Target, a bacterial PIN domain-containing protein: MRVVFDTTLLVAAARSIRGASYALLARLPDPAFQTVISVAVFTEYRAVLLRPENLRHRTAHEAEGFLDFLISTSQLQEVYFRWRPALPDPDDDLILELAVAARCRYIVTHNLRDFQGADQWGIATVTPGDFLKLIQKTT

Starting nanobody (VHH), numbered sequentially along the chain: QVQLQESGGGLVQPGGSLRLSCAASGTIANILEMGWYRQAPGKERELVASIYPNGGTDYAESVEGRFTISRDNVKNTLYLQMNSLKPEDTAMYYCRDGFGGSWGQGTQVTVSS

All structures and effects on binding described here came from computation, not experiment.

## Round 1

D58N removed the charge from a binder CDR2 residue that only grazed target H61. Predicted binding was essentially unchanged, and the starting design remained the incumbent. The asparagine made the same marginal contact, suggesting that this charge mattered little.

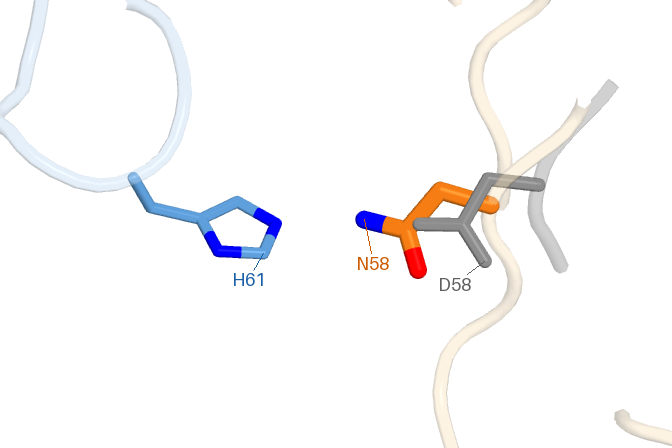
D58N near target H61; close-ups show the old side chain in gray, the new one in orange and target residues in blue. The close-ups each come from a single predicted structure, whose polar contacts are dashed; the text counts only contacts that most of the models share.

## Round 2

G101A added a methyl group in CDR3, where the glycine backbone hydrogen-bonded to target H57. The variant ranked far worse and was dropped. It could not be placed reliably on the target; the loop may have needed glycine's flexibility or small size.

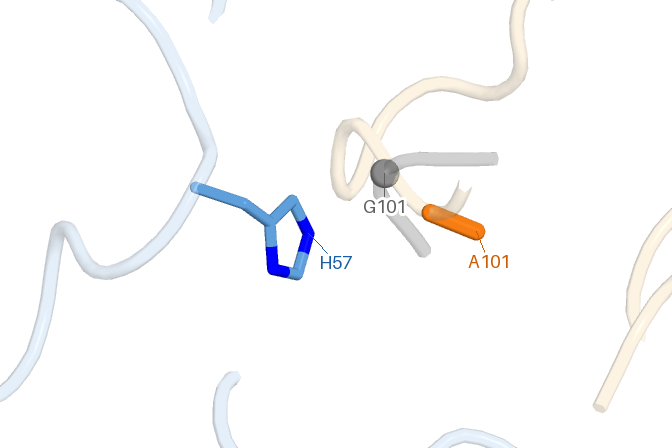
G101A laid onto the earlier design's pose, with target H57.

## Round 3

F99Y added a hydroxyl to a CDR3 ring that lay against target A13, A14, Y22 and F66, while its backbone hydrogen-bonded to H57 and R58. The predicted effect was neutral, so F99 stayed. Tyrosine kept these interactions, packed against R58 and hydrogen-bonded to the A14 backbone. That bond perhaps only repaid the cost of stripping water from the hydroxyl.

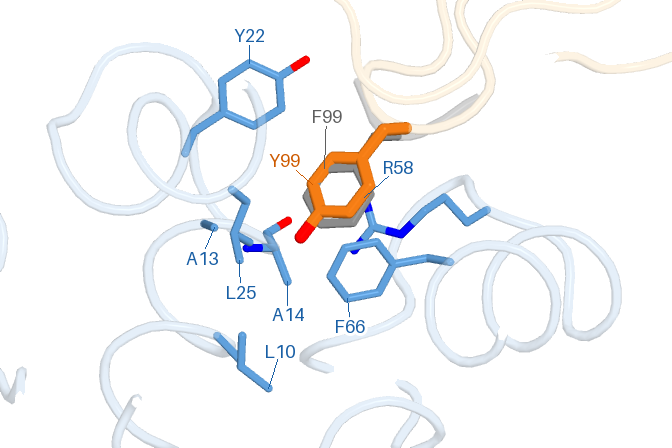
F99Y with target A13, A14, Y22, R58, F66 and neighbors.

## Round 4

L32I altered a CDR1 residue seated among target Y22, L25, A26, F66 and F69, with a backbone hydrogen bond to Y22. The substitution was predicted to strengthen binding, and the variant became the incumbent. The contacts were the same and did not explain the gain, although a β-branched side chain may have suited this hydrophobic helical surface better.

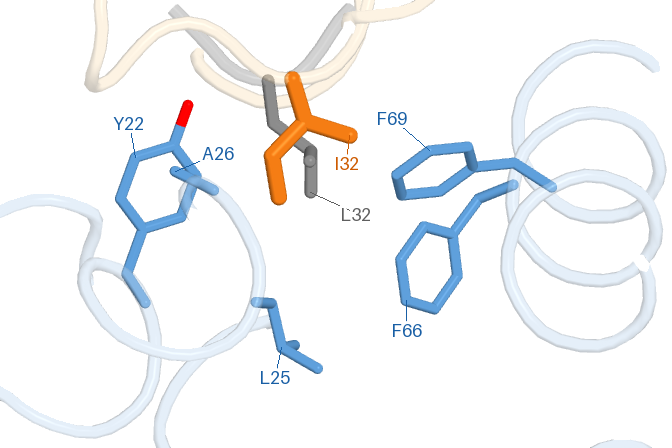
L32I with target Y22, L25, A26, F66 and F69.

## Round 5

N30F replaced a CDR1 residue whose backbone hydrogen-bonded to target Y22, while I32L restored leucine at the hydrophobic patch. The pair was predicted to impair binding severely and was discarded. No dependable complex emerged. Because the starting design had accommodated L32, the rigid ring at position 30 was the likely cause.

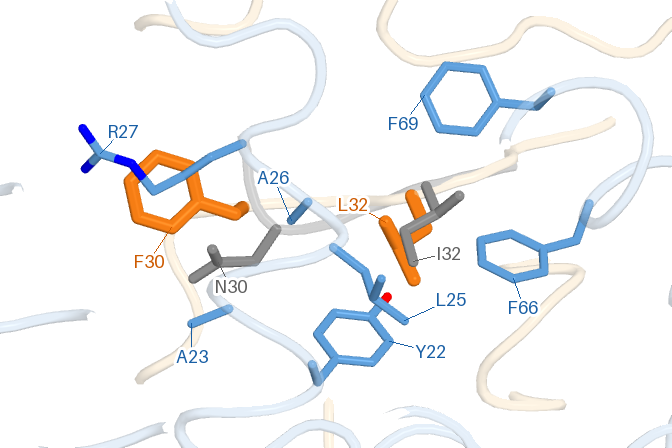
I32L and N30F with target Y22, L25, A26, F66, F69 and neighbors.

## Round 6

P53Y replaced a CDR2 proline resting against target F69, and F99N removed the ring contacting target A13, A14, Y22 and F66. The predicted effect was strongly negative, and neither was kept. The binding mode was uncertain. A small amide probably suited the nonpolar site poorly, but tyrosine could also have crowded F69.

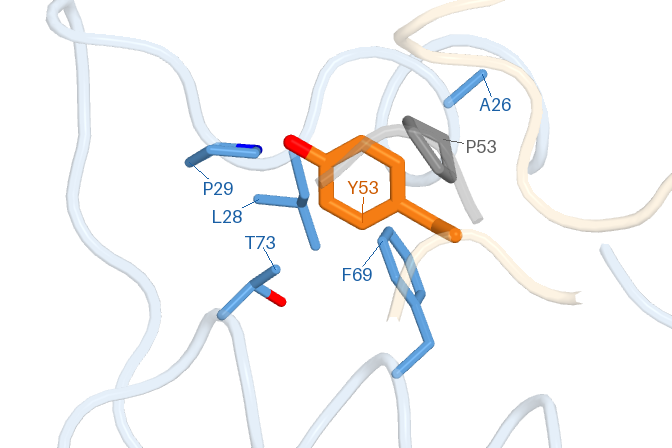
P53Y with target A26, L28, P29, F69 and T73.

## Round 7

N30D and I32N changed the CDR1 residues whose backbones bonded to target Y22; I32 also covered the hydrophobic patch. This variant ranked far worse and was rejected.

The binder shifted: D30 met target F69, while N32 hydrogen-bonded to Y22 but lost isoleucine's packing. Binder T27, A29 and I31 gained contacts with target Y22, A26 and L25, respectively, but binder Y37 lost its bond to E62, and binder Y52 left G65 and F69. Polar side chains apparently served this patch poorly.

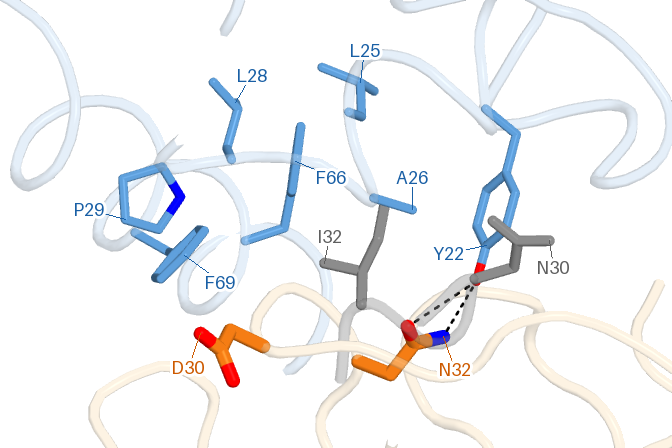
I32N and N30D with target Y22, L25, A26, F66, F69 and neighbors.

## Round 8

Y52M replaced a CDR2 tyrosine that lay over target G65, F66 and F69 and hydrogen-bonded to their helix backbone. F99A truncated the ring beside target A13, A14, Y22 and F66. Together they were predicted to diminish binding greatly and were not retained. No convincing complex formed, plausibly because so much aromatic surface was lost.

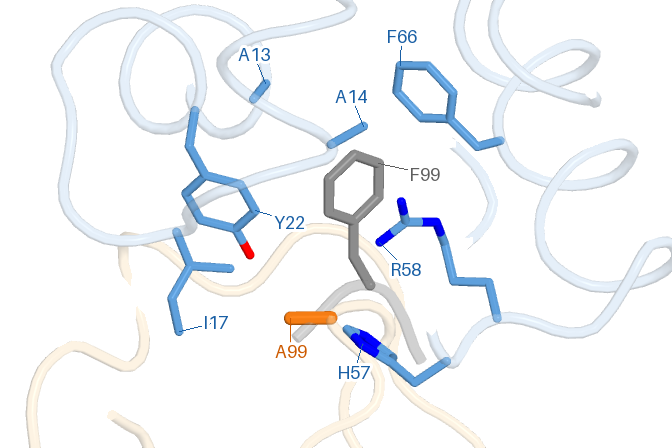
F99A laid onto the earlier design's pose, with target A13, A14, Y22, F66 and neighbors.

## Round 9

I28D changed a CDR1 residue without stable target contact in the incumbent, and G98P replaced a CDR3 glycine that brushed target R58 and E62. The pair was predicted to improve binding and was carried forward.

P98 packed against R58 and E62, while D28 made no lasting contact. Backbone hydrogen bonds from binder N30 to Y22 and binder F99 to R58 disappeared. Proline may have added surface and stiffened the loop, although neither substitution was tested alone.

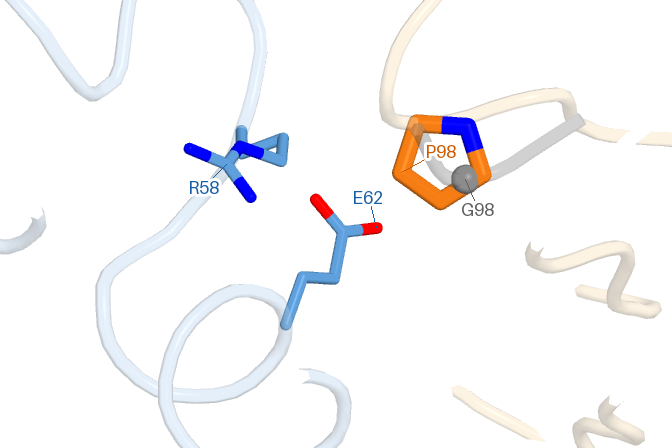
G98P with target R58 and E62.

## Round 10

G100L enlarged a CDR3 residue that lightly touched target I17 and H57. The predicted effect was markedly negative, so glycine stayed. Leucine packed against I17, and binder N30 regained its bond to Y22. These gains did not explain the result; the loop may have favored a conformation most accessible to glycine.

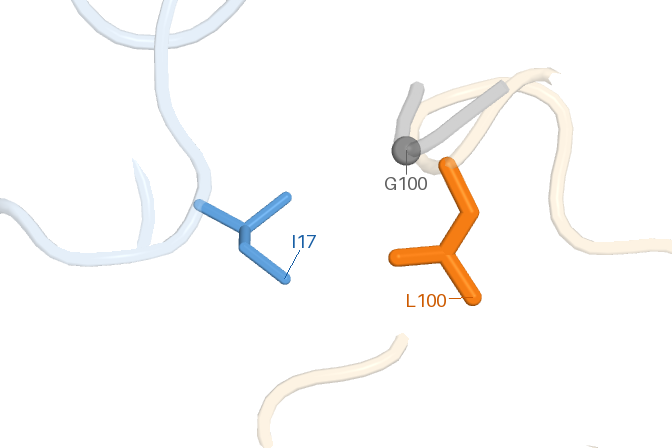
G100L with target I17.

## Round 11

N30R lengthened a CDR1 residue now only skimming target Y22 and A26, and G56K added a side chain at a CDR2 position with no persistent contact. Both were adopted, as they were predicted to boost binding.

R30 lay against target A26 and hydrogen-bonded to its backbone. K56 reached target D68 and F69, where its positive charge may have complemented the aspartate. Either or both could have supplied the gain.

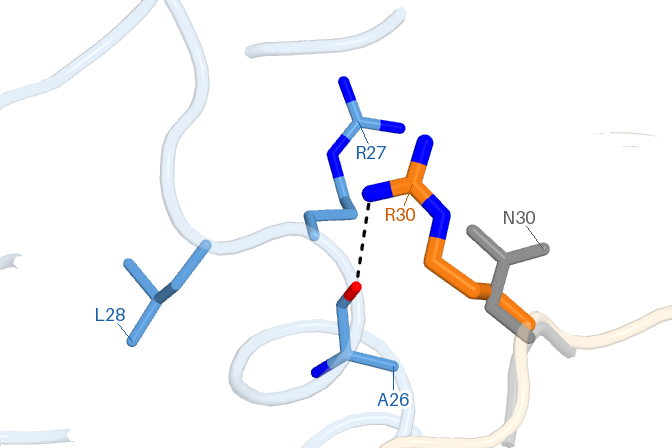
N30R with target A26, R27 and L28.

## Round 12

P53N replaced the proline against target F69, and G100L again enlarged the glycine near target I17 and H57. The variant ranked worse and was set aside.

N53 exchanged the F69 contact for a hydrogen bond to the target A26 backbone. L100 contacted target A14, I17 and Y22, and binder V2 also reached I17. Given round 10, leucine was a plausible liability, leaving the effect of P53N unresolved.

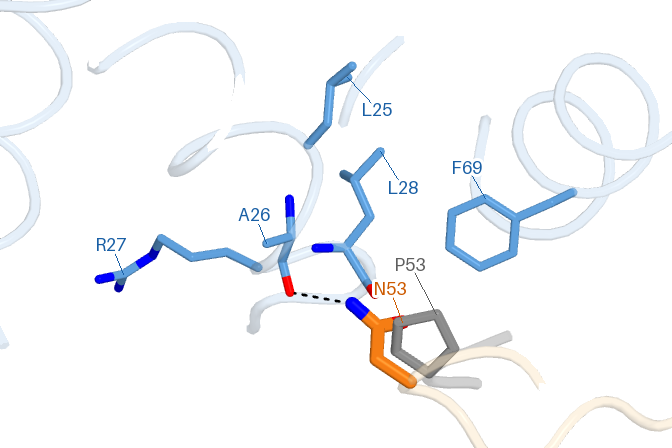
P53N with target A26, F69 and neighbors.

## Round 13

I32Y enlarged the residue against target Y22, L25, A26 and F66, while P53M replaced the proline on target F69. Binding was predicted to weaken sharply, and the incumbent stood. The model found no reliable arrangement. Tyrosine may have overfilled its site, or methionine may have loosened CDR2.

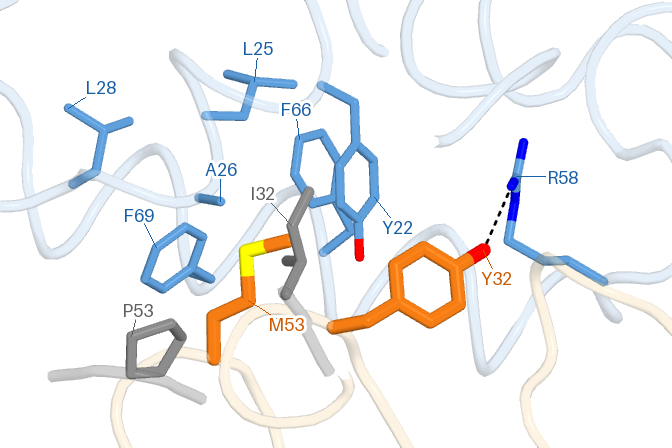
I32Y and P53M with target Y22, L25, A26, F66, F69 and neighbors.

## Round 14

I31K charged a CDR1 residue in slight contact with target Y22, and G100L replaced the glycine beside target I17 and H57. The pair ranked far worse and was discarded. The complex was poorly defined. G100L had already been unfavorable alone, so the contribution of lysine was unclear.

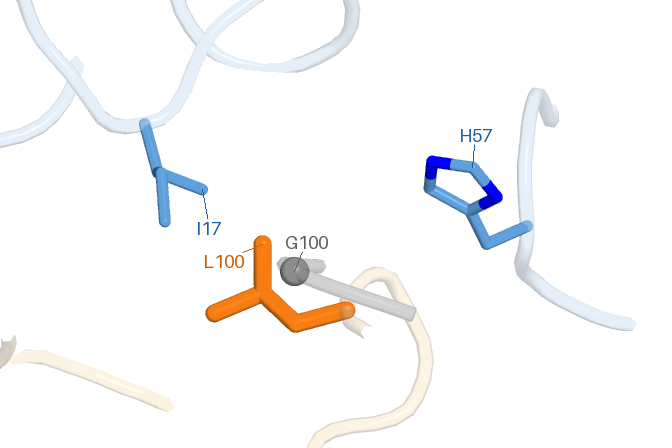
G100L laid onto the earlier design's pose, with target I17 and H57.

## Round 15

Y52P removed the ring covering target G65, F66 and F69. R96K shortened a CDR3 arginine that formed a salt bridge with target E62 and hydrogen-bonded to the H57 backbone. The pair was predicted to impair binding greatly, and neither was kept. No trustworthy placement resulted. Proline could have distorted CDR2, while lysine, though still positive, may not have spanned both partners.

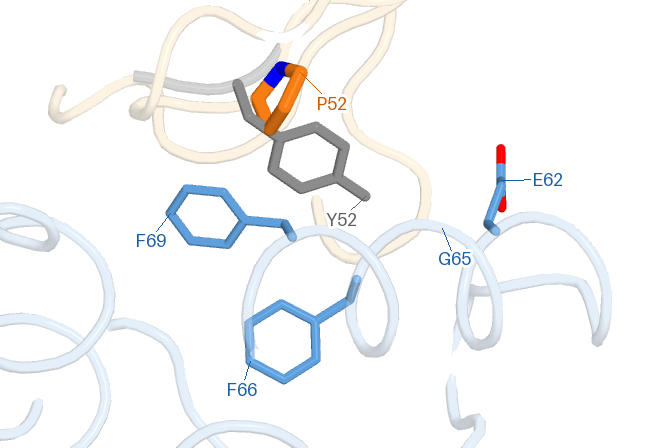
Y52P laid onto the earlier design's pose, with target E62, G65, F66 and F69.

## Round 16

G26K replaced a CDR1 glycine whose backbone bonded to target R18, and I32Y again put a ring at the patch around target Y22. The predicted effect was strongly negative, and the variant was dropped. Its orientation was unresolved. The parallel with round 13 suggested crowding by Y32, although lysine near R18 could also have been repelled.

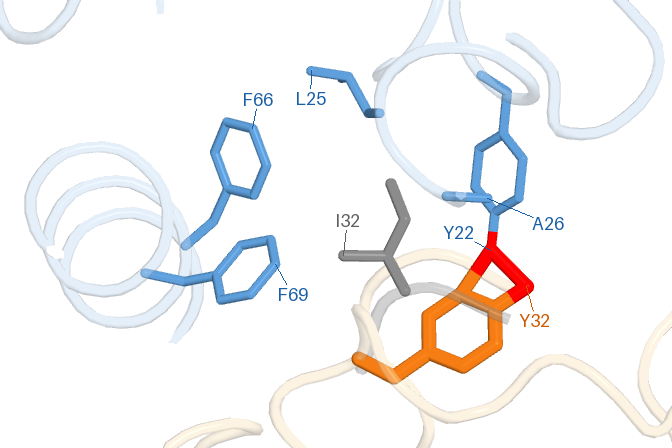
I32Y with target Y22, L25, A26, F66 and F69.

## Round 17

P53L replaced the proline on target F69, and R96Q neutralized the arginine linking target E62 and H57. The variant ranked far worse, leaving the incumbent in place.

L53 contacted target A26 and F69, but Q96 scarcely reached H57 or E62. Binder R30 and D58 gained hydrogen bonds to the target R27 backbone and H61, respectively, while binder R30, N54 and K56 lost packing against A26, P29 and F69. Losing the salt bridge probably contributed, alongside the CDR2 rearrangement.

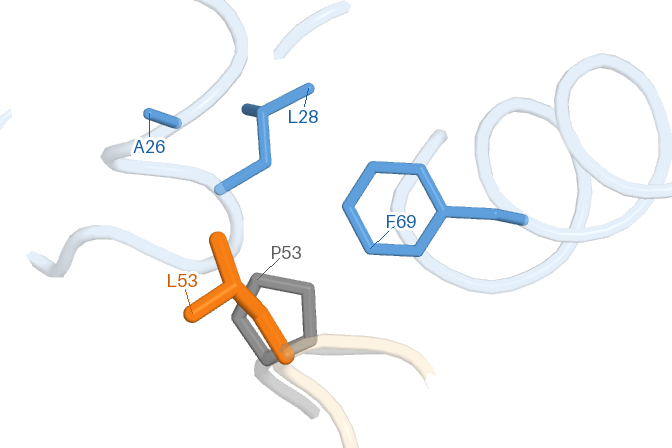
P53L with target A26, L28 and F69.

## Final design and target preferences

The best design came from round 11 and carried I28D, N30R, L32I, G56K and G98P. It ranked far better than the start, with a confidently predicted interface.

Final sequence: QVQLQESGGGLVQPGGSLRLSCAASGTDARIIEMGWYRQAPGKERELVASIYPNGKTDYAESVEGRFTISRDNVKNTLYLQMNSLKPEDTAMYYCRDPFGGSWGQGTQVTVSS

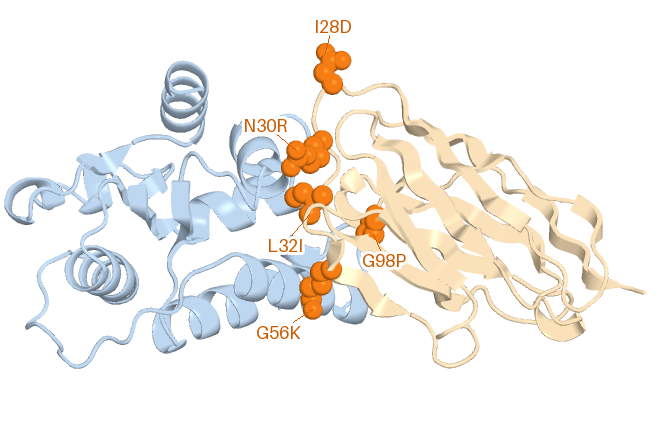
The final complex, with the target in pale blue, the binder in pale orange and side chains differing from the start as orange spheres.

The predictions favored hydrophobic coverage of the target's helices: isoleucine at binder position 32 against Y22, L25, A26 and F66, and phenylalanine or tyrosine at 99 against A13, A14, Y22 and F66. Binder Y52 and P53 covered the surface around target F69, with N54 hydrogen-bonding to S72. Target E62 was met by the positive charge of binder R96 and the hydroxyl of framework Y37. Proline at 98 and long, basic side chains at 30 and 56 appeared in favorable pairs.

The clearest substitutions to avoid were leucine for G100, alanine for G101 and phenylalanine at 30. Variants with asparagine or tyrosine at 32, a small residue at 99, or replacements of Y52, P53 or R96 also ranked worse, although each carried a second substitution. Additional contacts alone did not ensure better predicted binding.